User: Which surface of Entamoeba riboflavin kinase does this minibinder cover?

Target: MQTTIKGNVVKGFQRGRTIGYPTANINPTIELEQGVYYGQVKLMGKVYHAAISVGKNPTFCLKNIVVEVHIFEQFKDEFYGEEIEVKIMKFLRGMKKVNGIDELKKMISNDCNIIENEIIPNTPLINITDF

Starting binder: GLDVEVIYNEDGSVVFVLRYRLKNGGIPIRIIVFNYDPEEVEATKKLLKKFKKIMDDPDADEEEEDAFLEEALKEFSGFILFALYLLLRERRRQ

Modelled complex:
Amino acid sequence: MQTTIKGNVVKGFQRGRTIGYPTANINPTIELEQGVYYGQVKLMGKVYHAAISVGKNPTFCLKNIVVEVHIFEQFKDEFYGEEIEVKIMKFLRGMKKVNGIDELKKMISNDCNIIENEIIPNTPLINITDF
Amino acid sequence: GLDVEVIYNEDGSVVFVLRYRLKNGGIPIRIIVFNYDPEEVEATKKLLKKFKKIMDDPDADEEEEDAFLEEALKEFSGFILFALYLLLRERRRQ
Repeated sequence: MQTTIKGNVVKGFQRGRTIGYPTANINPTIELEQGVYYGQVKLMGKVYHAAISVGKNPTFCLKNIVVEVHIFEQFKDEFYGEEIEVKIMKFLRGMKKVNGIDELKKMISNDCNIIENEIIPNTPLINITDF
Repeated sequence: GLDVEVIYNEDGSVVFVLRYRLKNGGIPIRIIVFNYDPEEVEATKKLLKKFKKIMDDPDADEEEEDAFLEEALKEFSGFILFALYLLLRERRRQ
């Protein structure tokens, strides 16, 4: 099942300047199962493979969903104030309690291995004009 | 070194953009987005300040990185640590 979060906008602040563009957010009222997903990201006129984690921080008695985006590319240049649009496509796993950093590292590494070795080779990037 | 940008959007969301320039010139980027909550934002800023000290220290070893992650895990349940661990791993591999 494919879930799309349209219009994730990163508004950059530059010294003495506001970089304005349409505001979009990852809506915390979207009913997404907390966990790790594979998805794709439109950024700077290109589409990239990404890992997306969706969850709440338990320390803050939580109303806030936190979304993390890991893009499976290294960029050549720094960029600021670019719009980002995220499509959440495949669910990998739900939240798991970990008993230390060794288990945390193994869990995250396994997520990346699945995405890089199984999903990305078999999942073409969405054409930028269809994104 | 690690560059951390904090963006306050008009809709009330806060975005952290983490950029780290590798020796090969590549810049892995991590983006953390959440709704504005002053306490959560300030706690995240403090975490990222400590993380930046680790990432910017050429002498920081795996023991220091692990101690940072263990301490962070007490307050953050592992989702923000996804981004941080991956950056630590990329720094170590370069």

Advisor: It pairs with a target strand, covers the neighboring loops and rests against a helix. All structures and binding changes here come from prediction, not measurement. Edited residues are the binder's, and the partners they touch are the target's. Each step is compared with the parent sequence, the best so far.

User: What about glycine 26 to lysine with isoleucine 27 to tyrosine?

Advisor: In this loop, Gly26 grazes Gln74, while Ile27 packs against Phe75, Asp77 and Glu78. The pair is computed to be neutral and is not kept. Lys26 meets Gln74, and Tyr27 loses Glu78 but preserves a backbone hydrogen bond to Phe75, which may matter more.

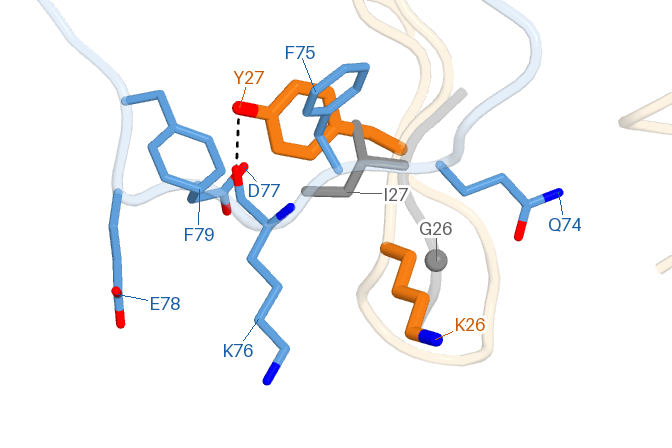
Glycine 26 to lysine and isoleucine 27 to tyrosine near target Gln74 and Phe75, with old side chains gray, new ones orange and target residues blue. Dashes in these pictures mark polar contacts in a single prediction; the text counts only contacts that most of the models share.

User: Leucine 81 to valine with tyrosine 85 to leucine?

Advisor: From helix 3, Leu81 touches Leu104, and Tyr85 touches Lys105 and Ile108. The score is essentially level. Both smaller replacements reach the same partners, apparently well enough.

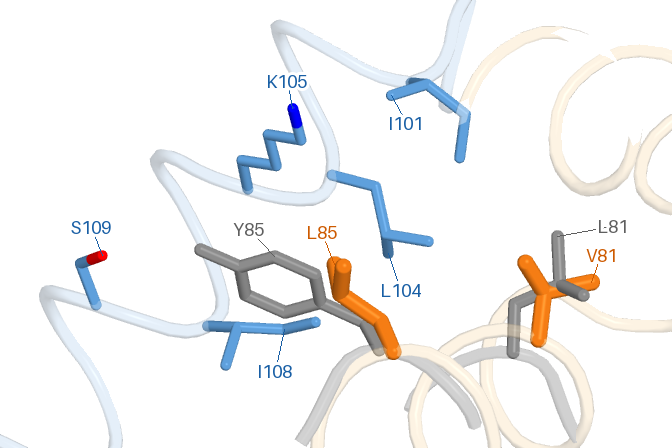
Leucine 81 to valine and tyrosine 85 to leucine near target Leu104 and Ile108.

User: Glutamate 5 to asparagine with leucine 73 to alanine?

Advisor: Glu5 in strand 1 brushes Phe13 and Tyr80; Leu73 in helix 2 contacts Val98 and Gly100. The result is neutral. Asn5 stays peripheral and Ala73 loses contact, suggesting that this packing is dispensable.

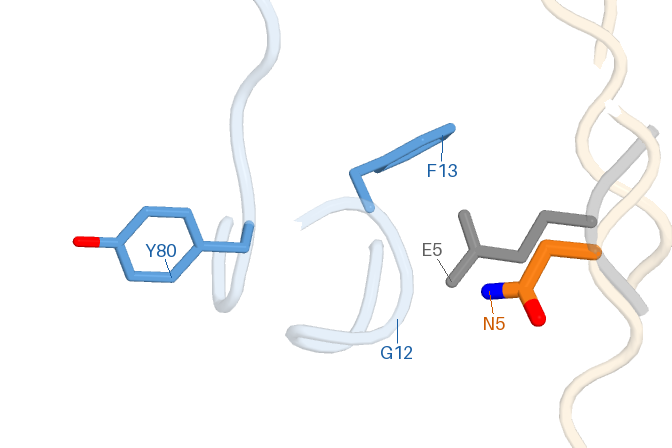
Glutamate 5 to asparagine near target Phe13 and Tyr80.

User: Leucine 73 to isoleucine with phenylalanine 76 to methionine?

Advisor: Leu73 lies against Val98 and Gly100, and loop residue Phe76 skims Asn57 and Thr59. The score hardly moves. Ile73 adds Ile101 and Leu104, perhaps offset by binder Glu62 losing its salt bridge to Lys105.

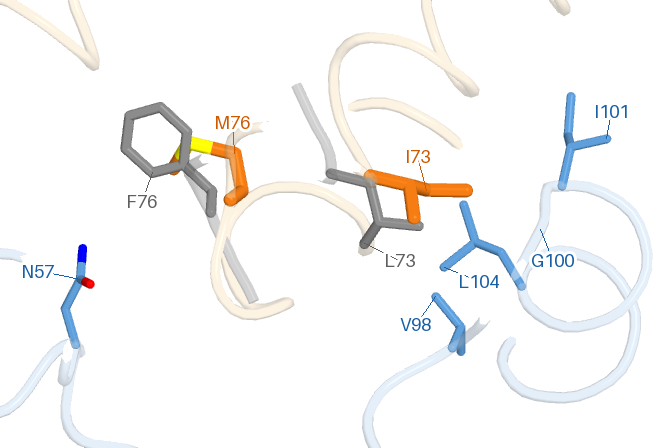
Leucine 73 to isoleucine and phenylalanine 76 to methionine near target Ile101 and Asn57.

User: Arginine 30 to alanine with phenylalanine 34 to alanine?

Advisor: On strand 3, Arg30 hydrogen-bonds to His70 and Phe34 covers Val66. This is computed to be favorable and becomes the parent sequence. Both alanines make little contact, while binder Phe82 gains Ser53 and binder Ala83 gains a backbone hydrogen bond to Glu68. Less bulk may let helix 3 settle, though neither edit is isolated.

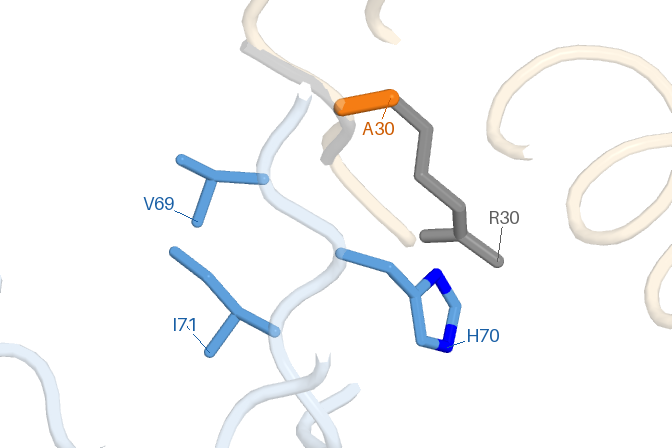
Arginine 30 to alanine near target His70.

User: Glutamate 5 to methionine with isoleucine 80 to lysine?

Advisor: Glu5 grazes Tyr80, and Ile80 in helix 3 makes a backbone hydrogen bond to Glu68. The variant is inferior by the score. Met5 gains Val10 and Lys11, but binder positions 80 and 83 lose their bonds to Glu68, so lysine may unseat the helix.

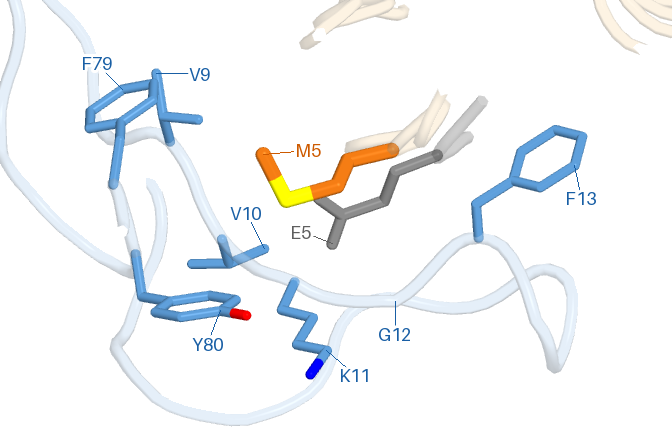
Glutamate 5 to methionine near target Val10 and Lys11.

User: Glutamate 5 to tryptophan with phenylalanine 79 to leucine?

Advisor: Glu5 is marginal, whereas Phe79 in helix 3 contacts Gly55 through Pro58 and Met95. This is computed to be strongly unfavorable. Trp5 makes only glancing contact, Leu79 shifts toward Ser53 and Val66, and binder Arg19 stops packing against Tyr80. Either edit could be responsible.

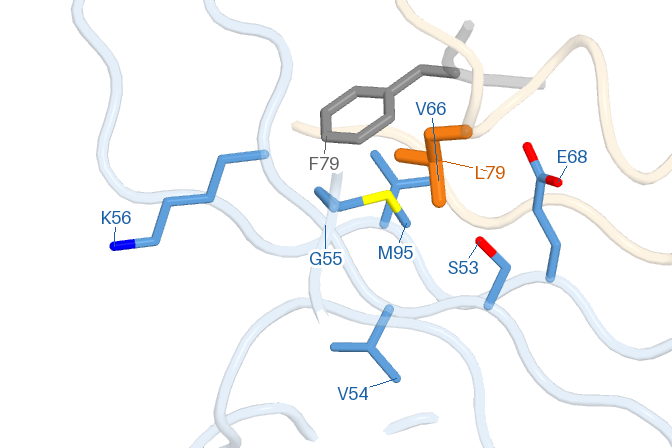
Phenylalanine 79 to leucine near target Ser53 and Met95.

User: Isoleucine 7 to valine with glutamate 39 to phenylalanine?

Advisor: Ile7 in strand 1 brushes Val10, and Glu39 in helix 1 brushes Phe60. The outcome is neutral, probably because both replacements remain just as loosely engaged.

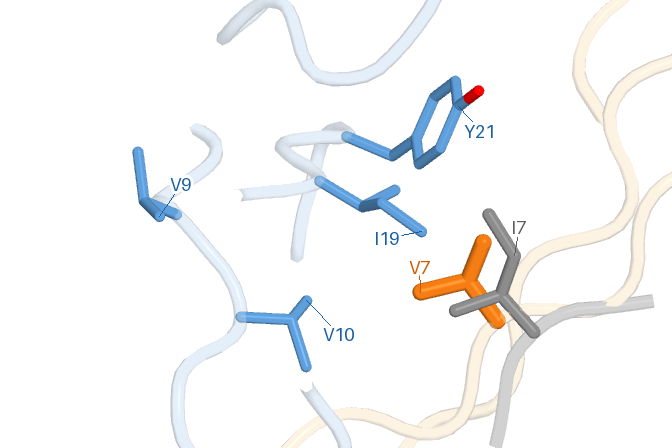
Isoleucine 7 to valine near target Val10 and Tyr21.

User: Glutamate 5 to lysine with phenylalanine 79 to valine?

Advisor: Glu5 skims Tyr80, and Phe79 spans Gly55 through Pro58 and Met95. By the score, this is inferior. Lys5 reaches Tyr21 and Val79 moves toward Ser53 and Val66. Leaving the target's Lys56 loop uncovered may be the cost.

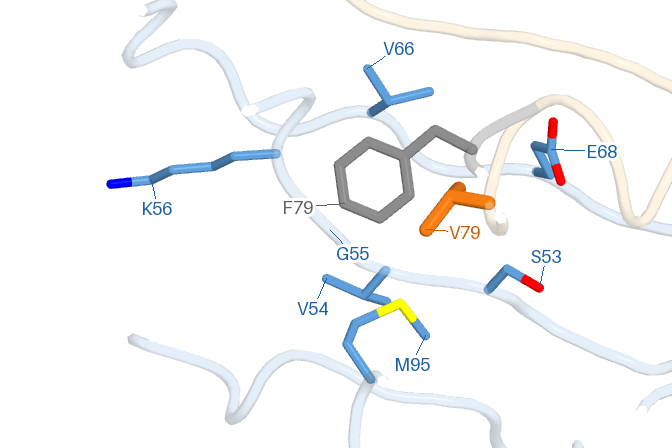
Phenylalanine 79 to valine near target Gly55 and Val66.

User: Leucine 22 to glutamate with glycine 26 to phenylalanine?

Advisor: Loop residue Leu22 rests on Gln74, which Gly26 grazes. The pair is far inferior by the score. Phe26 picks up Gln74 as Glu22 lets go. Target Glu73 might repel the new acid, or the loop might resist phenylalanine; contacts alone do not explain so large a drop.

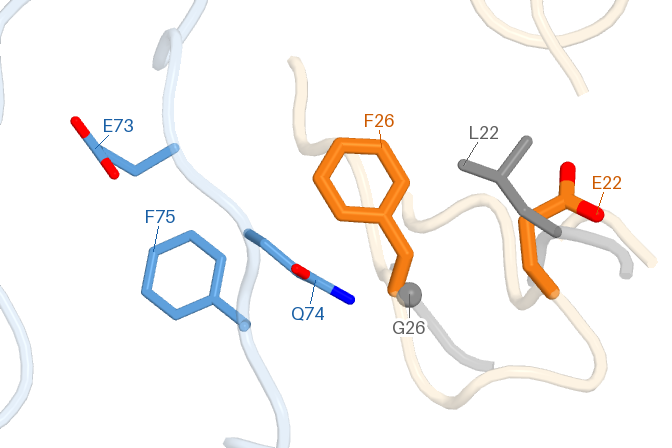
Leucine 22 to glutamate and glycine 26 to phenylalanine near target Glu73 and Gln74.

User: Glutamate 10 to glycine with phenylalanine 79 to proline?

Advisor: Glu10, in a loop, has no stable partner; Phe79 covers Gly55 through Pro58 and Met95. This step is superior by the score, and both edits carry forward. Gly10 stays free, Pro79 fits against Ser53 through Gly55, Val66 and Glu68, and binder Ser77 now touches Lys56 and hydrogen-bonds to Asn57. Proline suits helix starts and may position the preceding loop as leucine and valine do not, although glycine could contribute.

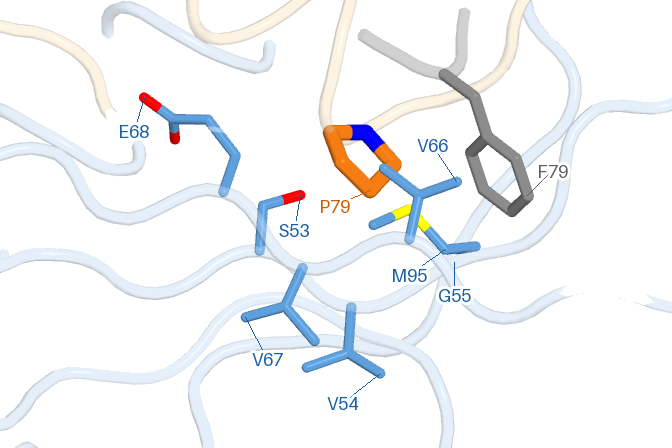
Phenylalanine 79 to proline near target Ser53 and Val66, with the old binder overlaid on the new pose.

User: Isoleucine 27 to lysine with arginine 89 to phenylalanine?

Advisor: Ile27 holds Phe75, Asp77 and Glu78, and Arg89 in helix 3 hydrogen-bonds to Ser109. The change is computed to be highly unfavorable. Lys27 touches only Gln74 and Phe89 has no lasting partner, so two anchors appear lost together.

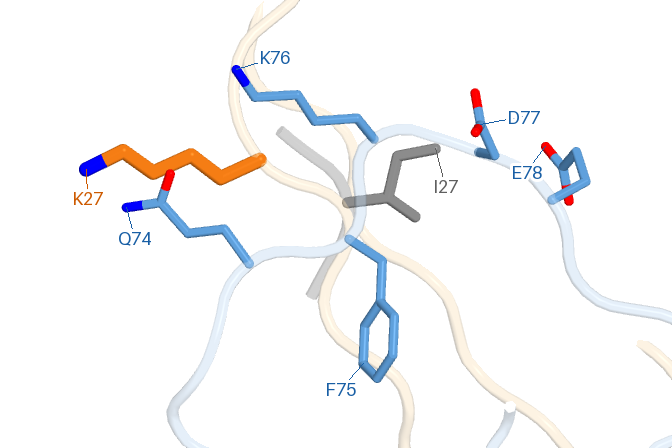
Isoleucine 27 to lysine near target Gln74 and Phe75.

User: Alanine 30 to arginine with leucine 86 to threonine?

Advisor: Ala30 skims Glu68 and Val69; Leu86 in helix 3 contacts His70, Ile108 and Cys112. This is computed to be favorable and becomes the parent sequence. Thr86 and the restored Arg30 both hydrogen-bond to His70, while binder Phe82 gains His70 and Cys112. Polar partners plausibly suit that histidine.

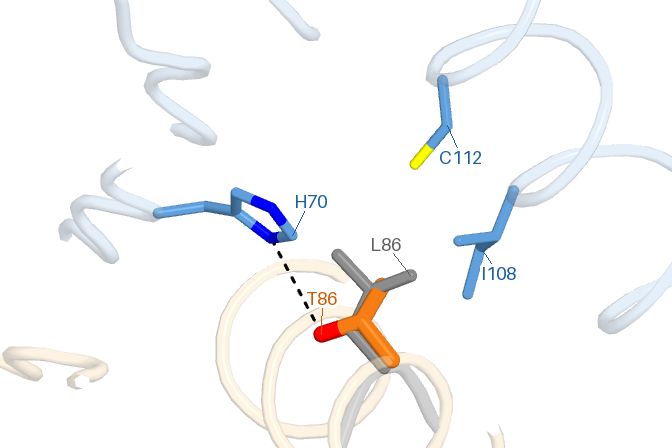
Leucine 86 to threonine near target His70 and Cys112.

User: Valine 33 to leucine with aspartate 37 to proline?

Advisor: Val33 in strand 3 touches Ala24 and Ile26 and pairs backbones with Val67; loop residue Asp37 grazes Asn64. The result is far inferior by the score. The binder shifts, with Leu33 on Glu68, Pro37 on Asn64, and backbone bonds to Val67 and Phe75 gone. The pair may distort the strand pairing.

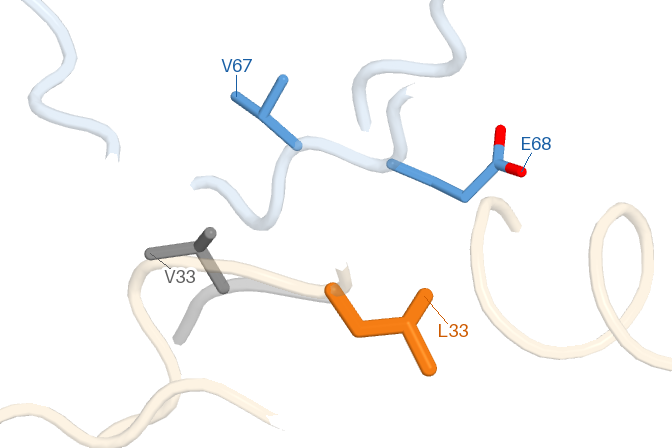
Valine 33 to leucine near target Val67 and Glu68, with the old binder overlaid on the new pose.

User: Phenylalanine 76 to leucine with arginine 92 to aspartate?

Advisor: Phe76 brushes Asn57, Pro58 and Phe60, while Arg92 in helix 3 lacks a regular partner. The score is about even. Leu76 skims Pro58 and Asp92 stays free, consistent with peripheral roles.

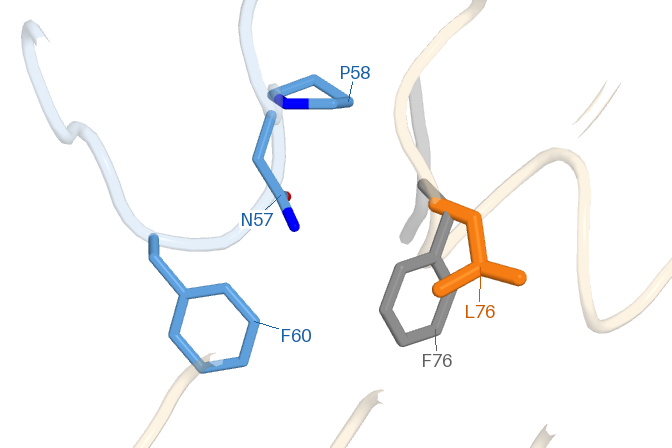
Phenylalanine 76 to leucine near target Pro58.

User: Glycine 25 to aspartate with isoleucine 27 to lysine?

Advisor: Gly25 grazes Phe75 and Lys76, beside Ile27 and its backbone bond to Phe75. This is computed to be very unfavorable. Both new residues disengage, the pose moves, and bonds to His70 and Val67 disappear. Both variants with Lys27 fare badly, which implicates it without isolating it.

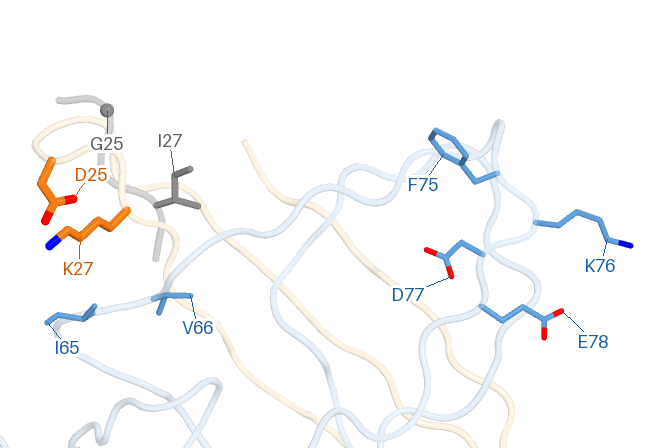
Glycine 25 to aspartate and isoleucine 27 to lysine near target Phe75 and Asp77.

User: Serine 13 to threonine with valine 33 to leucine?

Advisor: Ser13 in strand 2 hydrogen-bonds to the Ala24 backbone, and Val33 pairs with Val67. The effect is neutral. Thr13 loses its bond, but Leu33 keeps the pairing. Leucine can therefore fit, pointing to proline or the combination in the earlier Leu33 variant.

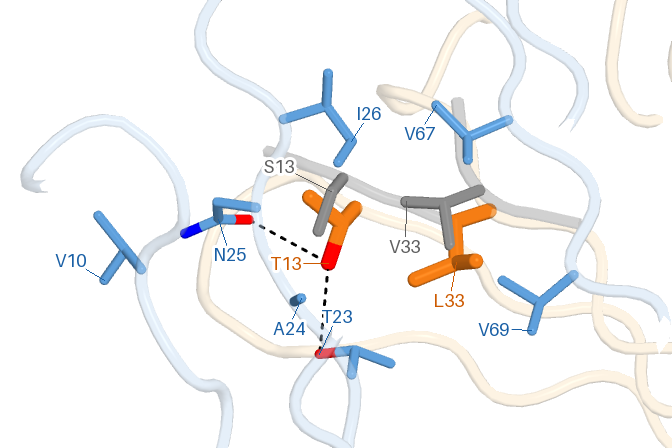
Serine 13 to threonine and valine 33 to leucine near target Ala24 and Val67.

User: Glutamate 5 to arginine with isoleucine 32 to glutamate?

Advisor: Glu5 now rests on Tyr80, and Ile32 in strand 3 on Glu68. The step is computed to be unfavorable. Arg5 retains Tyr80, while Glu32 pairs backbones with Val67 but loses the Glu68 packing, possibly through repulsion between acids.

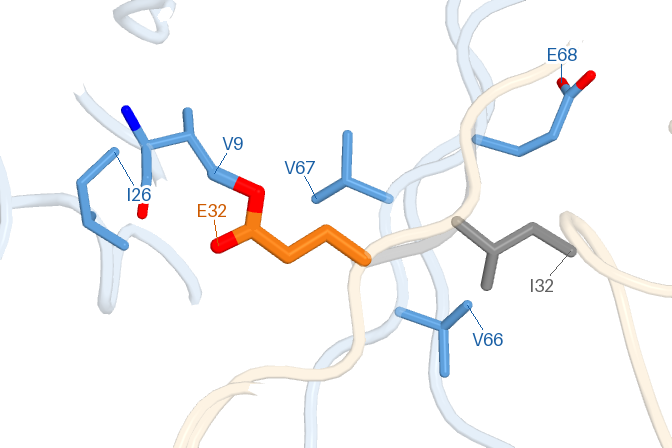
Isoleucine 32 to glutamate near target Val67 and Glu68.

User: Glutamate 62 to isoleucine with glutamate 70 to aspartate?

Advisor: On helix 2, Glu62 forms a salt bridge with Lys105 and Glu70 touches Ile101. The variant roughly ties with the parent sequence. Both contacts fade, suggesting that they contribute little.

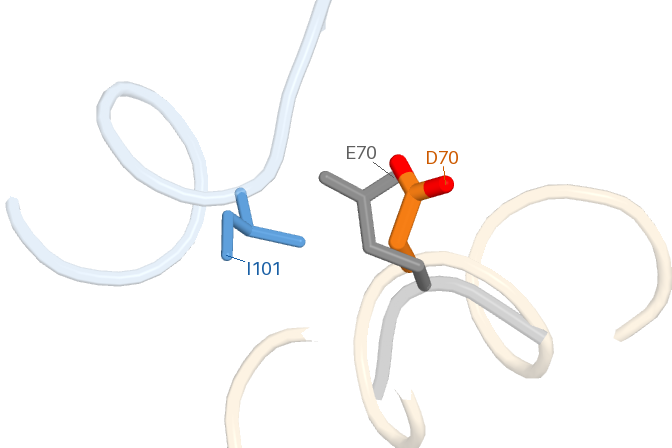
Glutamate 70 to aspartate near target Ile101.

User: Which design ranks best overall?

Advisor: Far superior to the start by the score, it carries glutamate 10 to glycine, phenylalanine 34 to alanine, phenylalanine 79 to proline and leucine 86 to threonine: GLDVEVIYNGDGSVVFVLRYRLKNGGIPIRIIVANYDPEEVEATKKLLKKFKKIMDDPDADEEEEDAFLEEALKEFSGPILFALYTLLRERRRQ

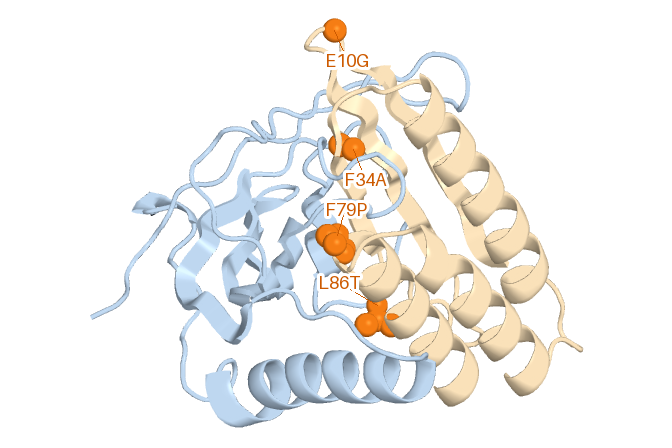
The final complex, with the target pale blue, the binder pale orange and side chains that differ from the start as orange spheres.

User: What does this target want from a binder?

Advisor: The predictions favor a binder strand paired with target Val67 and Val69, with nonpolar side chains at binder positions 32 and 33, and isoleucine or tyrosine at 27 holding target Phe75. In binder helix 3, they favor Pro79 against the target strands, aromatic Phe82 against Val36 and Ile108, and polar Thr86 joining binder Arg30 at target His70. Small residues at binder positions 10 and 34 accompany the gains.

Because edits come in pairs, the warnings are inferences. On the binder, the predictions argue against lysine at 27 or 80, glutamate at 22 or 32, leucine or valine at 79, and proline at 37.